Side-chain replacements in an antibody Fv against ubiquitin-related modifier 1

The target is fungal ubiquitin-related modifier 1, a small ubiquitin-like protein. The site considered here spans one face of its β-sheet, the neighbouring loops and helices, and the C-terminal tail.

Target sequence: MTDSIPIAVEFTGGLELLFSNQRKHQVALPASNPEGTPSTVGYLVKWLCENLIKDPRKEMFVLDDSVRPGILVLINDADWELEGEEKYELQANDEIVFVSTLHGG

Starting Fv: VH: QVQLQQSGPRLVRPSQTLSLTCAISGDSISNRLAEWSWIRQSPSRGLEWLGRTLKNSSWVNDYAVSVKSRITVNPDTSRNQFTLQLNSVTPEDTALYYCARTEQILSERAPILSYWGQGTLVTVSS VL: QSALTQPASVSGSPGQSITISCTGTSSNIGLFDYVSWYQQHPDKAPKVLLYEVSKRASGVSSRFSGSKSGNTASLTISGLQAEDQADYHCSSQALDYGKVFGGGTKLTVL

The prefixes H: and L: mark the binder's heavy and light chains, and residues without a prefix belong to the target. Numbering runs sequentially along each chain and follows no antibody scheme. All structures and outcomes are computed predictions, not measurements. Each candidate is made from, and compared with, the best design so far, called the parent.

1. L:Phe32 to Arg appears highly detrimental to predicted binding. In the parent, this CDR-L1 ring rests against Glu16 and Leu17 on a target helix. The candidate cannot be placed reliably, so its contacts are unknown. Although arginine could in principle pair with Glu16, a nonpolar surface against Leu17 probably matters more.

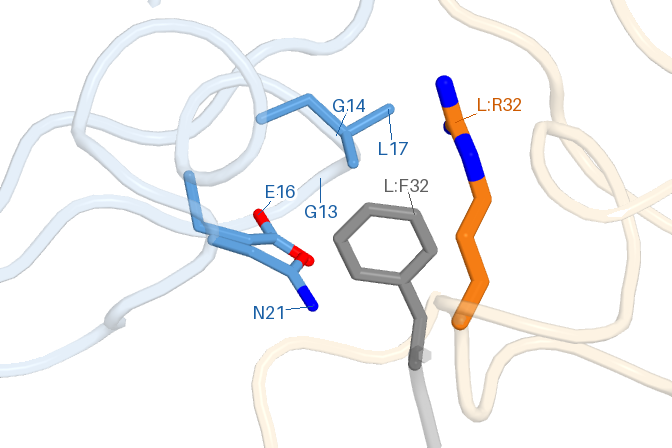
L:Phe32 to Arg near Glu16, Leu17 and Asn21, with the old side chain gray, the new one orange and target residues blue. Here and below, any dashes link polar atoms that lie close in one sampled model; the description keeps to bonds found in a majority of the models.

2. The candidate combining H:Arg32 to Tyr with L:Tyr34 to Ser is set against the parent, and its modelled binding is far inferior. H:Arg32 forms salt bridges with Asp79 and Glu81, while L:Tyr34 hydrogen-bonds to Glu16 and the Gly13 backbone. No dependable complex emerges. Losing either the charge or the long aromatic donor could be responsible.

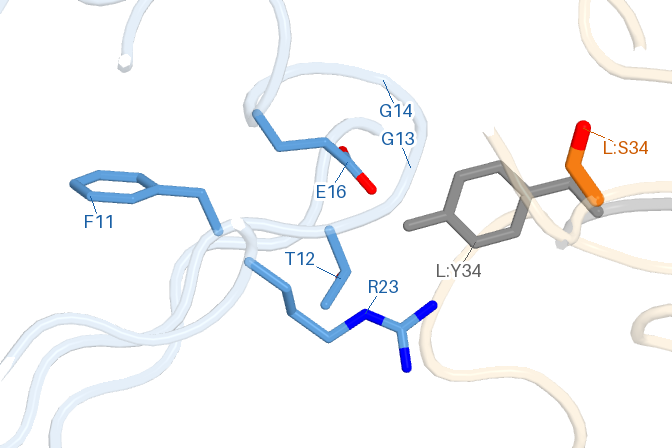
L:Tyr34 to Ser, superposed on the parent's pose, beside Thr12, Gly13 and Glu16.

3. On the model's evidence, L:Asp96 to Lys is a large loss for binding. The CDR-L3 aspartate makes a salt bridge with Arg57. The candidate's position is uncertain, but reversing the charge presumably turns that attraction into repulsion.

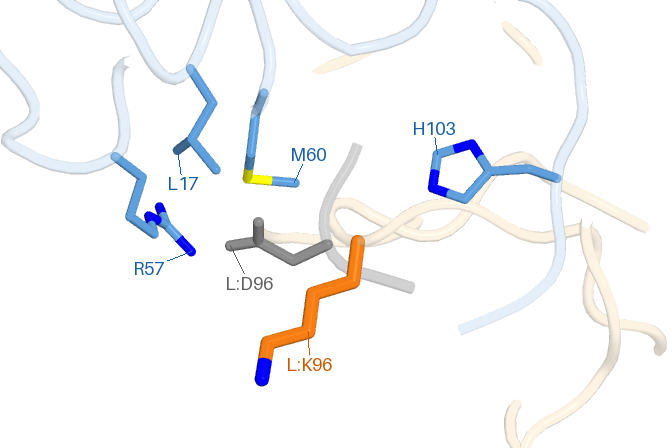
L:Asp96 to Lys, overlaid on the parent's pose, with Arg57, Met60 and His103.

4. L:Ala94 to Asp against the parent is roughly a tie in predicted binding. This CDR-L3 position is peripheral: alanine grazes Gly13, and aspartate grazes Gly104. Changes elsewhere may cancel, as H:Arg109 gains a salt bridge with Glu95 while L:Gln93 loses its packing against Leu102. The parent is retained.

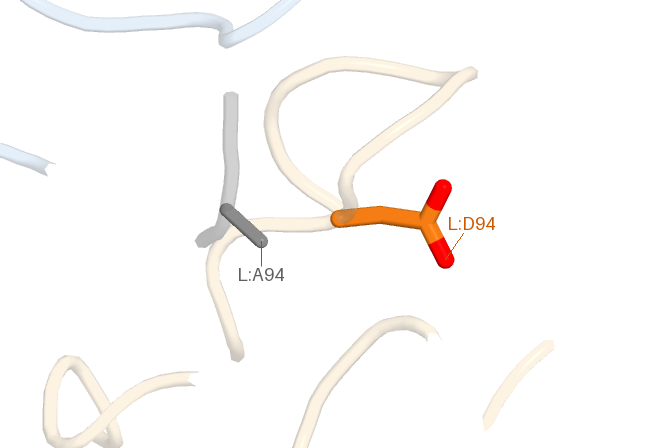
L:Ala94 to Asp, with the parent overlaid on the new pose and no target residue close enough to draw.

5. With L:Leu95 to Gly, affinity is estimated to be much lower than the parent's. The CDR-L3 leucine nestles among Gly14, Leu15, Leu18 and Met60, and its backbone hydrogen-bonds to His103. The candidate has no trustworthy binding mode. Glycine probably leaves this hydrophobic patch uncovered and may also loosen the loop.

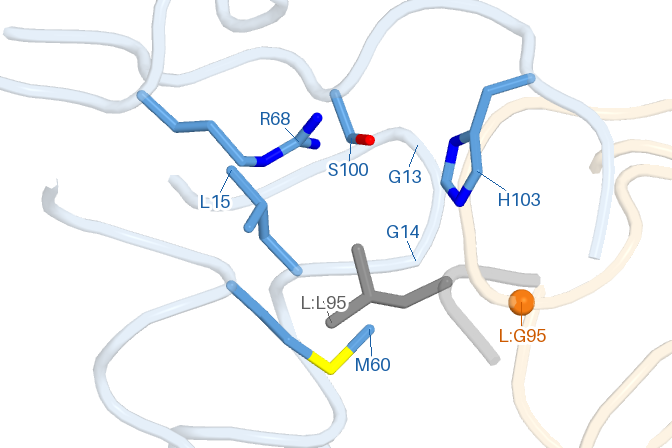
L:Leu95 to Gly, superposed on the parent's pose, near Gly14, Leu15, Met60 and His103.

6. H:Leu33 to His together with L:Leu31 to Arg appears strongly detrimental to computed binding. These leucines, each in its chain's first CDR, only brush Leu72 and Asn21, respectively, and the candidate cannot be positioned with confidence. Such slight contacts do not explain the loss, and neither replacement can be singled out.

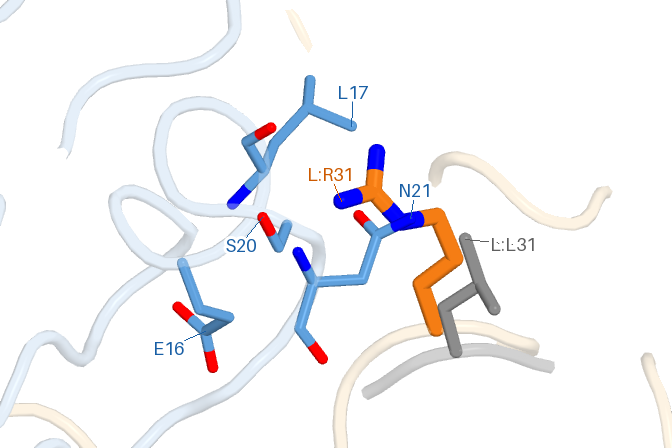
L:Leu31 to Arg, overlaid on the parent's pose, near Leu17, Ser20 and Asn21.

7. When L:Leu31 to Tyr is compared with the parent, its predicted binding is far inferior. Leucine's marginal contact with Asn21 offers little explanation, and the new complex is too uncertain to interpret. One possibility is that leucine helps shape CDR-L1 in a way that larger, more polar residues do not.

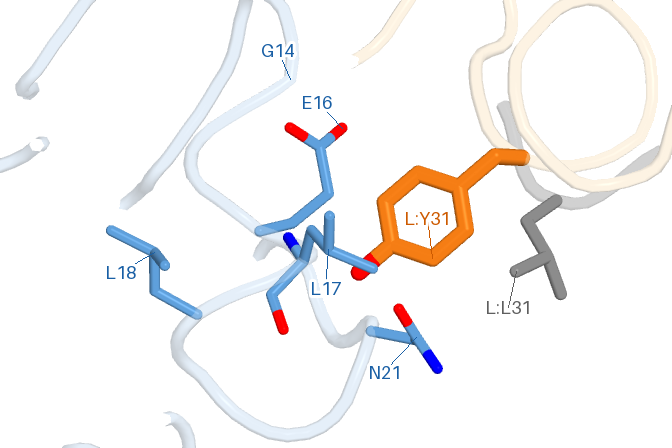
L:Leu31 to Tyr, superposed on the parent's pose, beside Leu17, Leu18 and Asn21.

8. Judged by the prediction, H:Asn56 to Gln is a large gain for binding. In CDR-H2, asparagine lies against Pro69 and hydrogen-bonds to its backbone. Glutamine instead bonds to the backbone of Gly70 and Ile71 and rests on Gly70. Its extra methylene plausibly brings the same amide group to better-placed partners. Elsewhere, H:Pro111 gains packing against Leu102. This candidate becomes the parent.

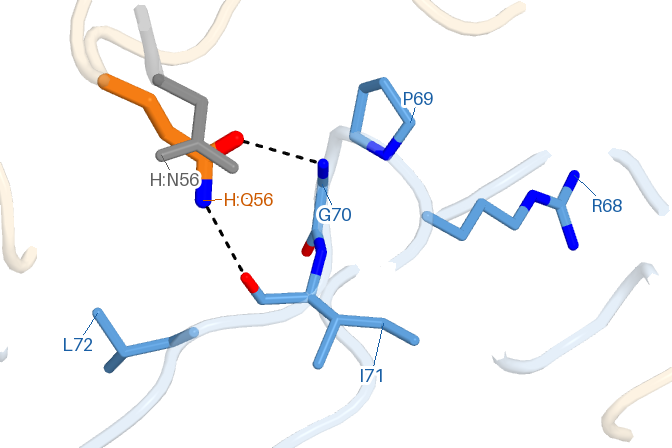
H:Asn56 to Gln beside Pro69, Gly70 and Ile71.

9. For L:Leu95 to Phe with L:Tyr97 to Thr, the predicted binding advantage goes heavily to the parent. Phenylalanine meets the same hydrophobic patch as leucine, and both residues at L:97 merely skim the target's tail. Elsewhere, H:Gln56 loses its packing against Gly70, and L:Gln93 its hydrogen bond to the Ser100 backbone. The bulkier ring may disturb the overall fit, but the two effects cannot be separated.

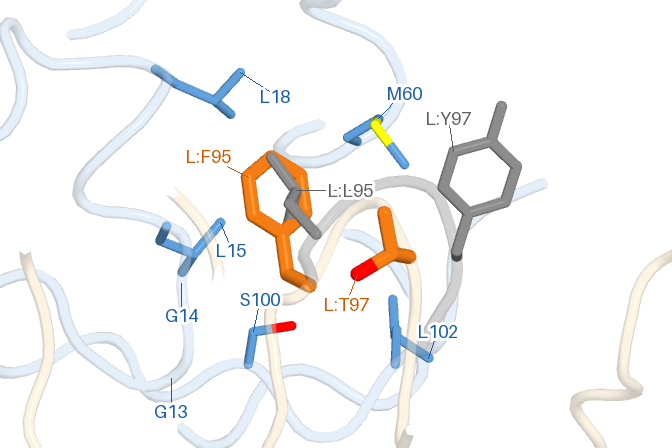
L:Leu95 to Phe and L:Tyr97 to Thr, with Gly14, Leu15, Leu18 and Met60.

10. H:Pro111 to Leu has an estimated affinity higher than the parent's. The CDR-H3 proline packs against Leu102, whereas leucine lightly touches Gly13, Ser100, Thr101 and Leu102, and some hydrogen bonds disappear elsewhere. These contacts do not account for the gain; removing proline's backbone constraint may let the loop settle more comfortably. The replacement is carried forward.

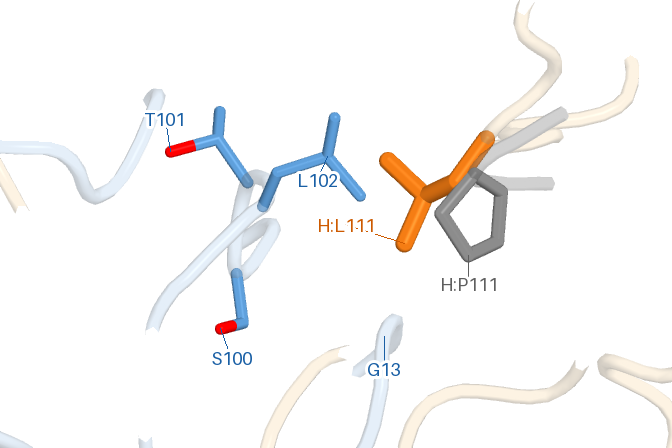
H:Pro111 to Leu among Gly13, Ser100, Thr101 and Leu102.

11. H:Val60 to Ser with L:Tyr34 to Gln appears very detrimental to modelled binding. In CDR-H2, serine gives up valine's packing against Pro69. In CDR-L1, glutamine still meets Gly13 but loses tyrosine's hydrogen bonds to that residue's backbone and to Glu16. Each replacement thins the interface, so either or both may contribute.

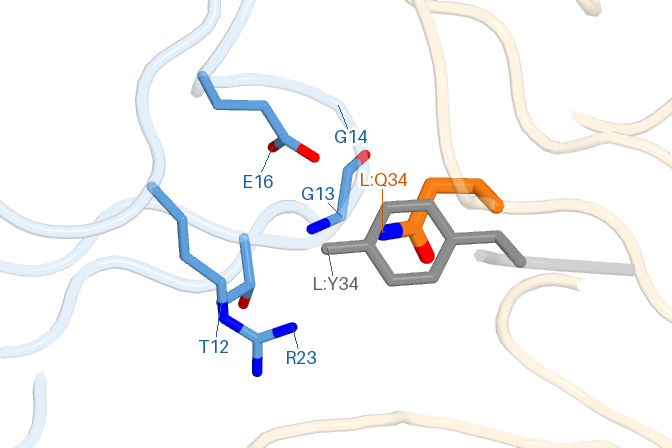
L:Tyr34 to Gln near Thr12, Gly13 and Glu16.

12. L:Ala94 to Asp is now set against the current parent, and its computed binding is far inferior. Alanine only brushes His103, and aspartate finds no stable partner. Along the target's tail, H:Glu35 loses its hold on Leu102 and H:Arg52 its hydrogen bond to Thr101. Since the same replacement is neutral in candidate 4, its effect seems indirect and dependent on the surrounding sequence.

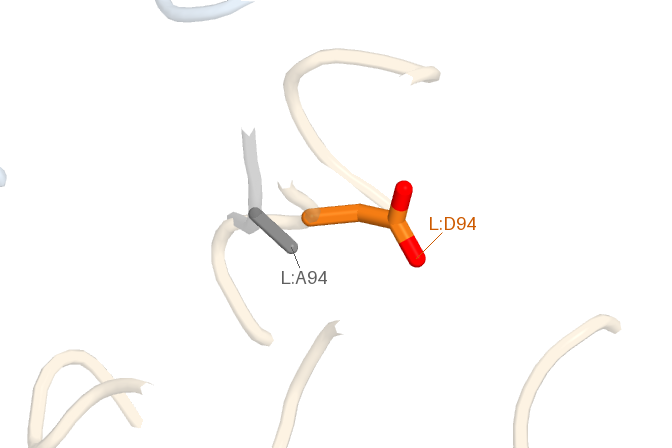
L:Ala94 to Asp, with the parent superposed on the new pose and no target residue within drawing range.

13. By the model's account, L:Tyr34 to Asp is a severe loss for binding. Tyrosine both packs and hydrogen-bonds at Gly13 and Glu16, while aspartate keeps no lasting contact. Nearby, L:Phe32 slips off Glu16 and Asn21. Aspartate is probably too short and may be repelled by Glu16. This single replacement supports a need for tyrosine's ring and reach, consistent with candidates 2 and 11.

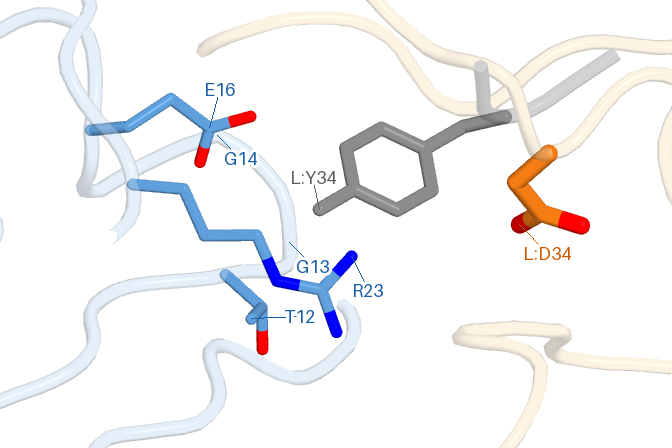
L:Tyr34 to Asp beside Gly13, Glu16 and Arg23.

14. For H:Glu35 to Asp with L:Gly98 to Glu, the parent holds a wide advantage in predicted binding. H:Glu35, in CDR-H1, lies against Thr101 and Leu102 and hydrogen-bonds to the Leu102 backbone, while L:Gly98 skirts the tail's tip. The candidate yields no reliable arrangement. The shorter acid may fall out of reach, or the new CDR-L3 side chain may crowd the tail.

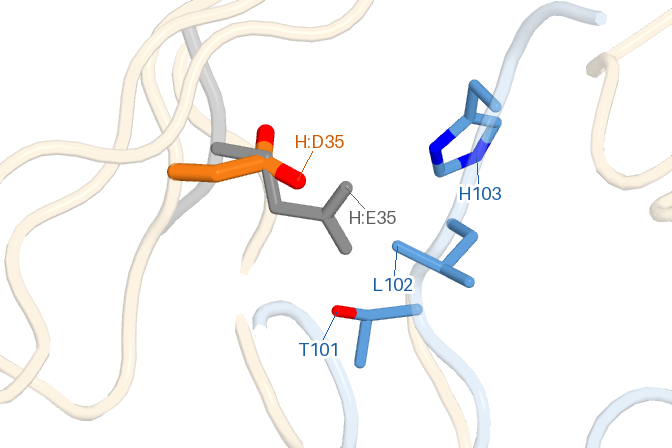
H:Glu35 to Asp with Thr101, Leu102 and His103.

15. With H:Gln104 to Leu and L:Ala94 to Asp, affinity is estimated to exceed the parent's. The CDR-H3 glutamine has no persistent contact in the parent, but leucine packs against Leu72 on the sheet. L:Asp94 again lacks a partner. The pose shifts: H:Leu33 also reaches Leu72 and H:Arg32 adds a salt bridge with Glu85, while some Leu102 contacts are lost. Because L:Asp94 alone scores much worse in this same parent, the gain probably comes from H:Leu104, a good match for a hydrophobic surface. Both replacements are carried forward.

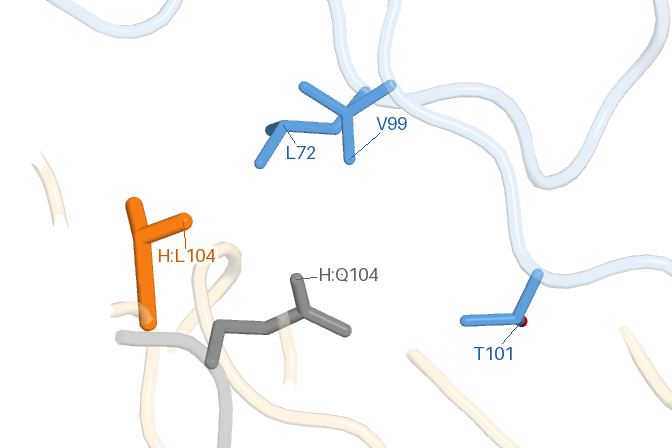
H:Gln104 to Leu near Leu72, Val99 and Thr101.

16. H:Arg32 to Ala with L:Asn28 to Asp appears highly detrimental to predicted binding. The CDR-H1 arginine forms salt bridges with Asp79, Glu81 and Glu85, whereas alanine scarcely reaches Leu72 and Asp79. Neither residue at L:28 engages the target consistently. Lost charge pairing is a plausible cause, although an indirect effect of L:Asp28 cannot be excluded.

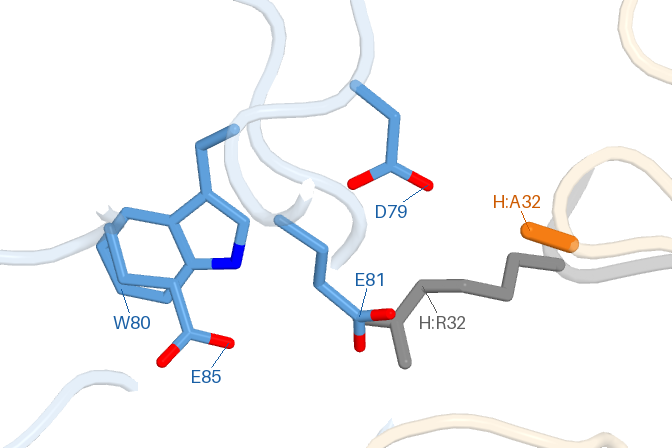
H:Arg32 to Ala beside Asp79, Trp80, Glu81 and Glu85.

17. When L:Phe32 to Met is set against the parent, its modelled binding is inferior. Phenylalanine now spans Gly14, Leu17 and Leu102, while methionine retains only Leu17. A flexible nonpolar chain seems a partial substitute for the broad ring, which fits the larger penalty for arginine in an earlier parent.

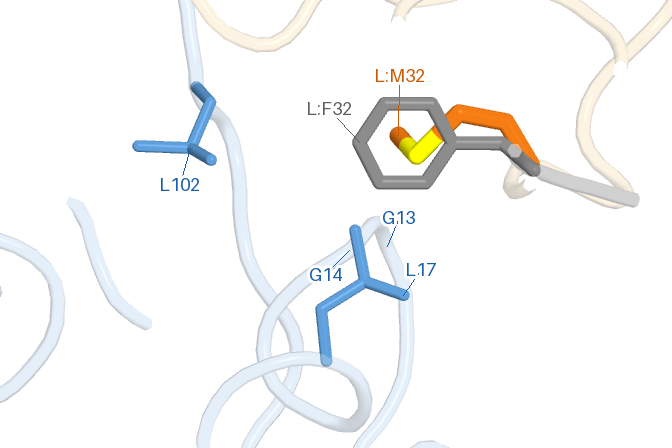
L:Phe32 to Met with Gly13, Gly14, Leu17 and Leu102.

Candidate 15 is the best design overall, with a confidently modelled interface and predicted binding far better than that of the starting Fv. It carries H:Asn56 to Gln, H:Gln104 to Leu, H:Pro111 to Leu and L:Ala94 to Asp.

Final Fv: VH: QVQLQQSGPRLVRPSQTLSLTCAISGDSISNRLAEWSWIRQSPSRGLEWLGRTLKQSSWVNDYAVSVKSRITVNPDTSRNQFTLQLNSVTPEDTALYYCARTELILSERALILSYWGQGTLVTVSS VL: QSALTQPASVSGSPGQSITISCTGTSSNIGLFDYVSWYQQHPDKAPKVLLYEVSKRASGVSSRFSGSKSGNTASLTISGLQAEDQADYHCSSQDLDYGKVFGGGTKLTVL

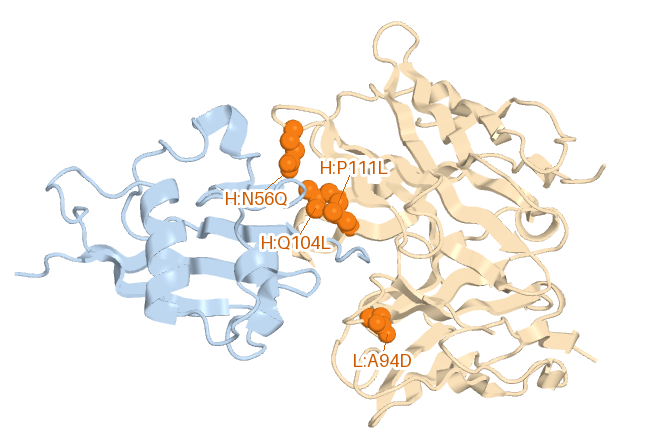
The final complex, with the target pale blue, the binder pale orange and side chains that differ from the start as orange spheres.

The predictions favor a binder that covers this target's nonpolar patches with well-fitted side chains: an aromatic ring at L:32 against Leu17, and leucine at H:104 against Leu72. Leucine is also preferred at L:31, L:95 and H:111, although the contacts of all three vary between designs, with L:Leu95 ending against Arg57 and H:Leu111 against Val99 and Thr101.

At exposed target backbone, they favor hydrogen-bonding groups with sufficient reach, namely glutamine at H:56 for Gly70 and Ile71, and tyrosine at L:34 for Gly13. They also favor complementary charge, with aspartate preferred to lysine at L:96, which starts beside Arg57. Arginine at H:32, facing Asp79, Glu81 and Glu85, and glutamate at H:35, bonding to Thr101, are tested only in paired replacements. H:Arg109 pairs with Glu10, Asp77 and Glu95 but is never varied.

The changes predicted to be worth avoiding are shortening these contact residues, reversing a paired charge, and putting a charge or glycine where nonpolar packing is needed. Even lightly contacting positions such as L:31 and L:94 call for caution, and a replacement tolerated in one parent may be costly in another.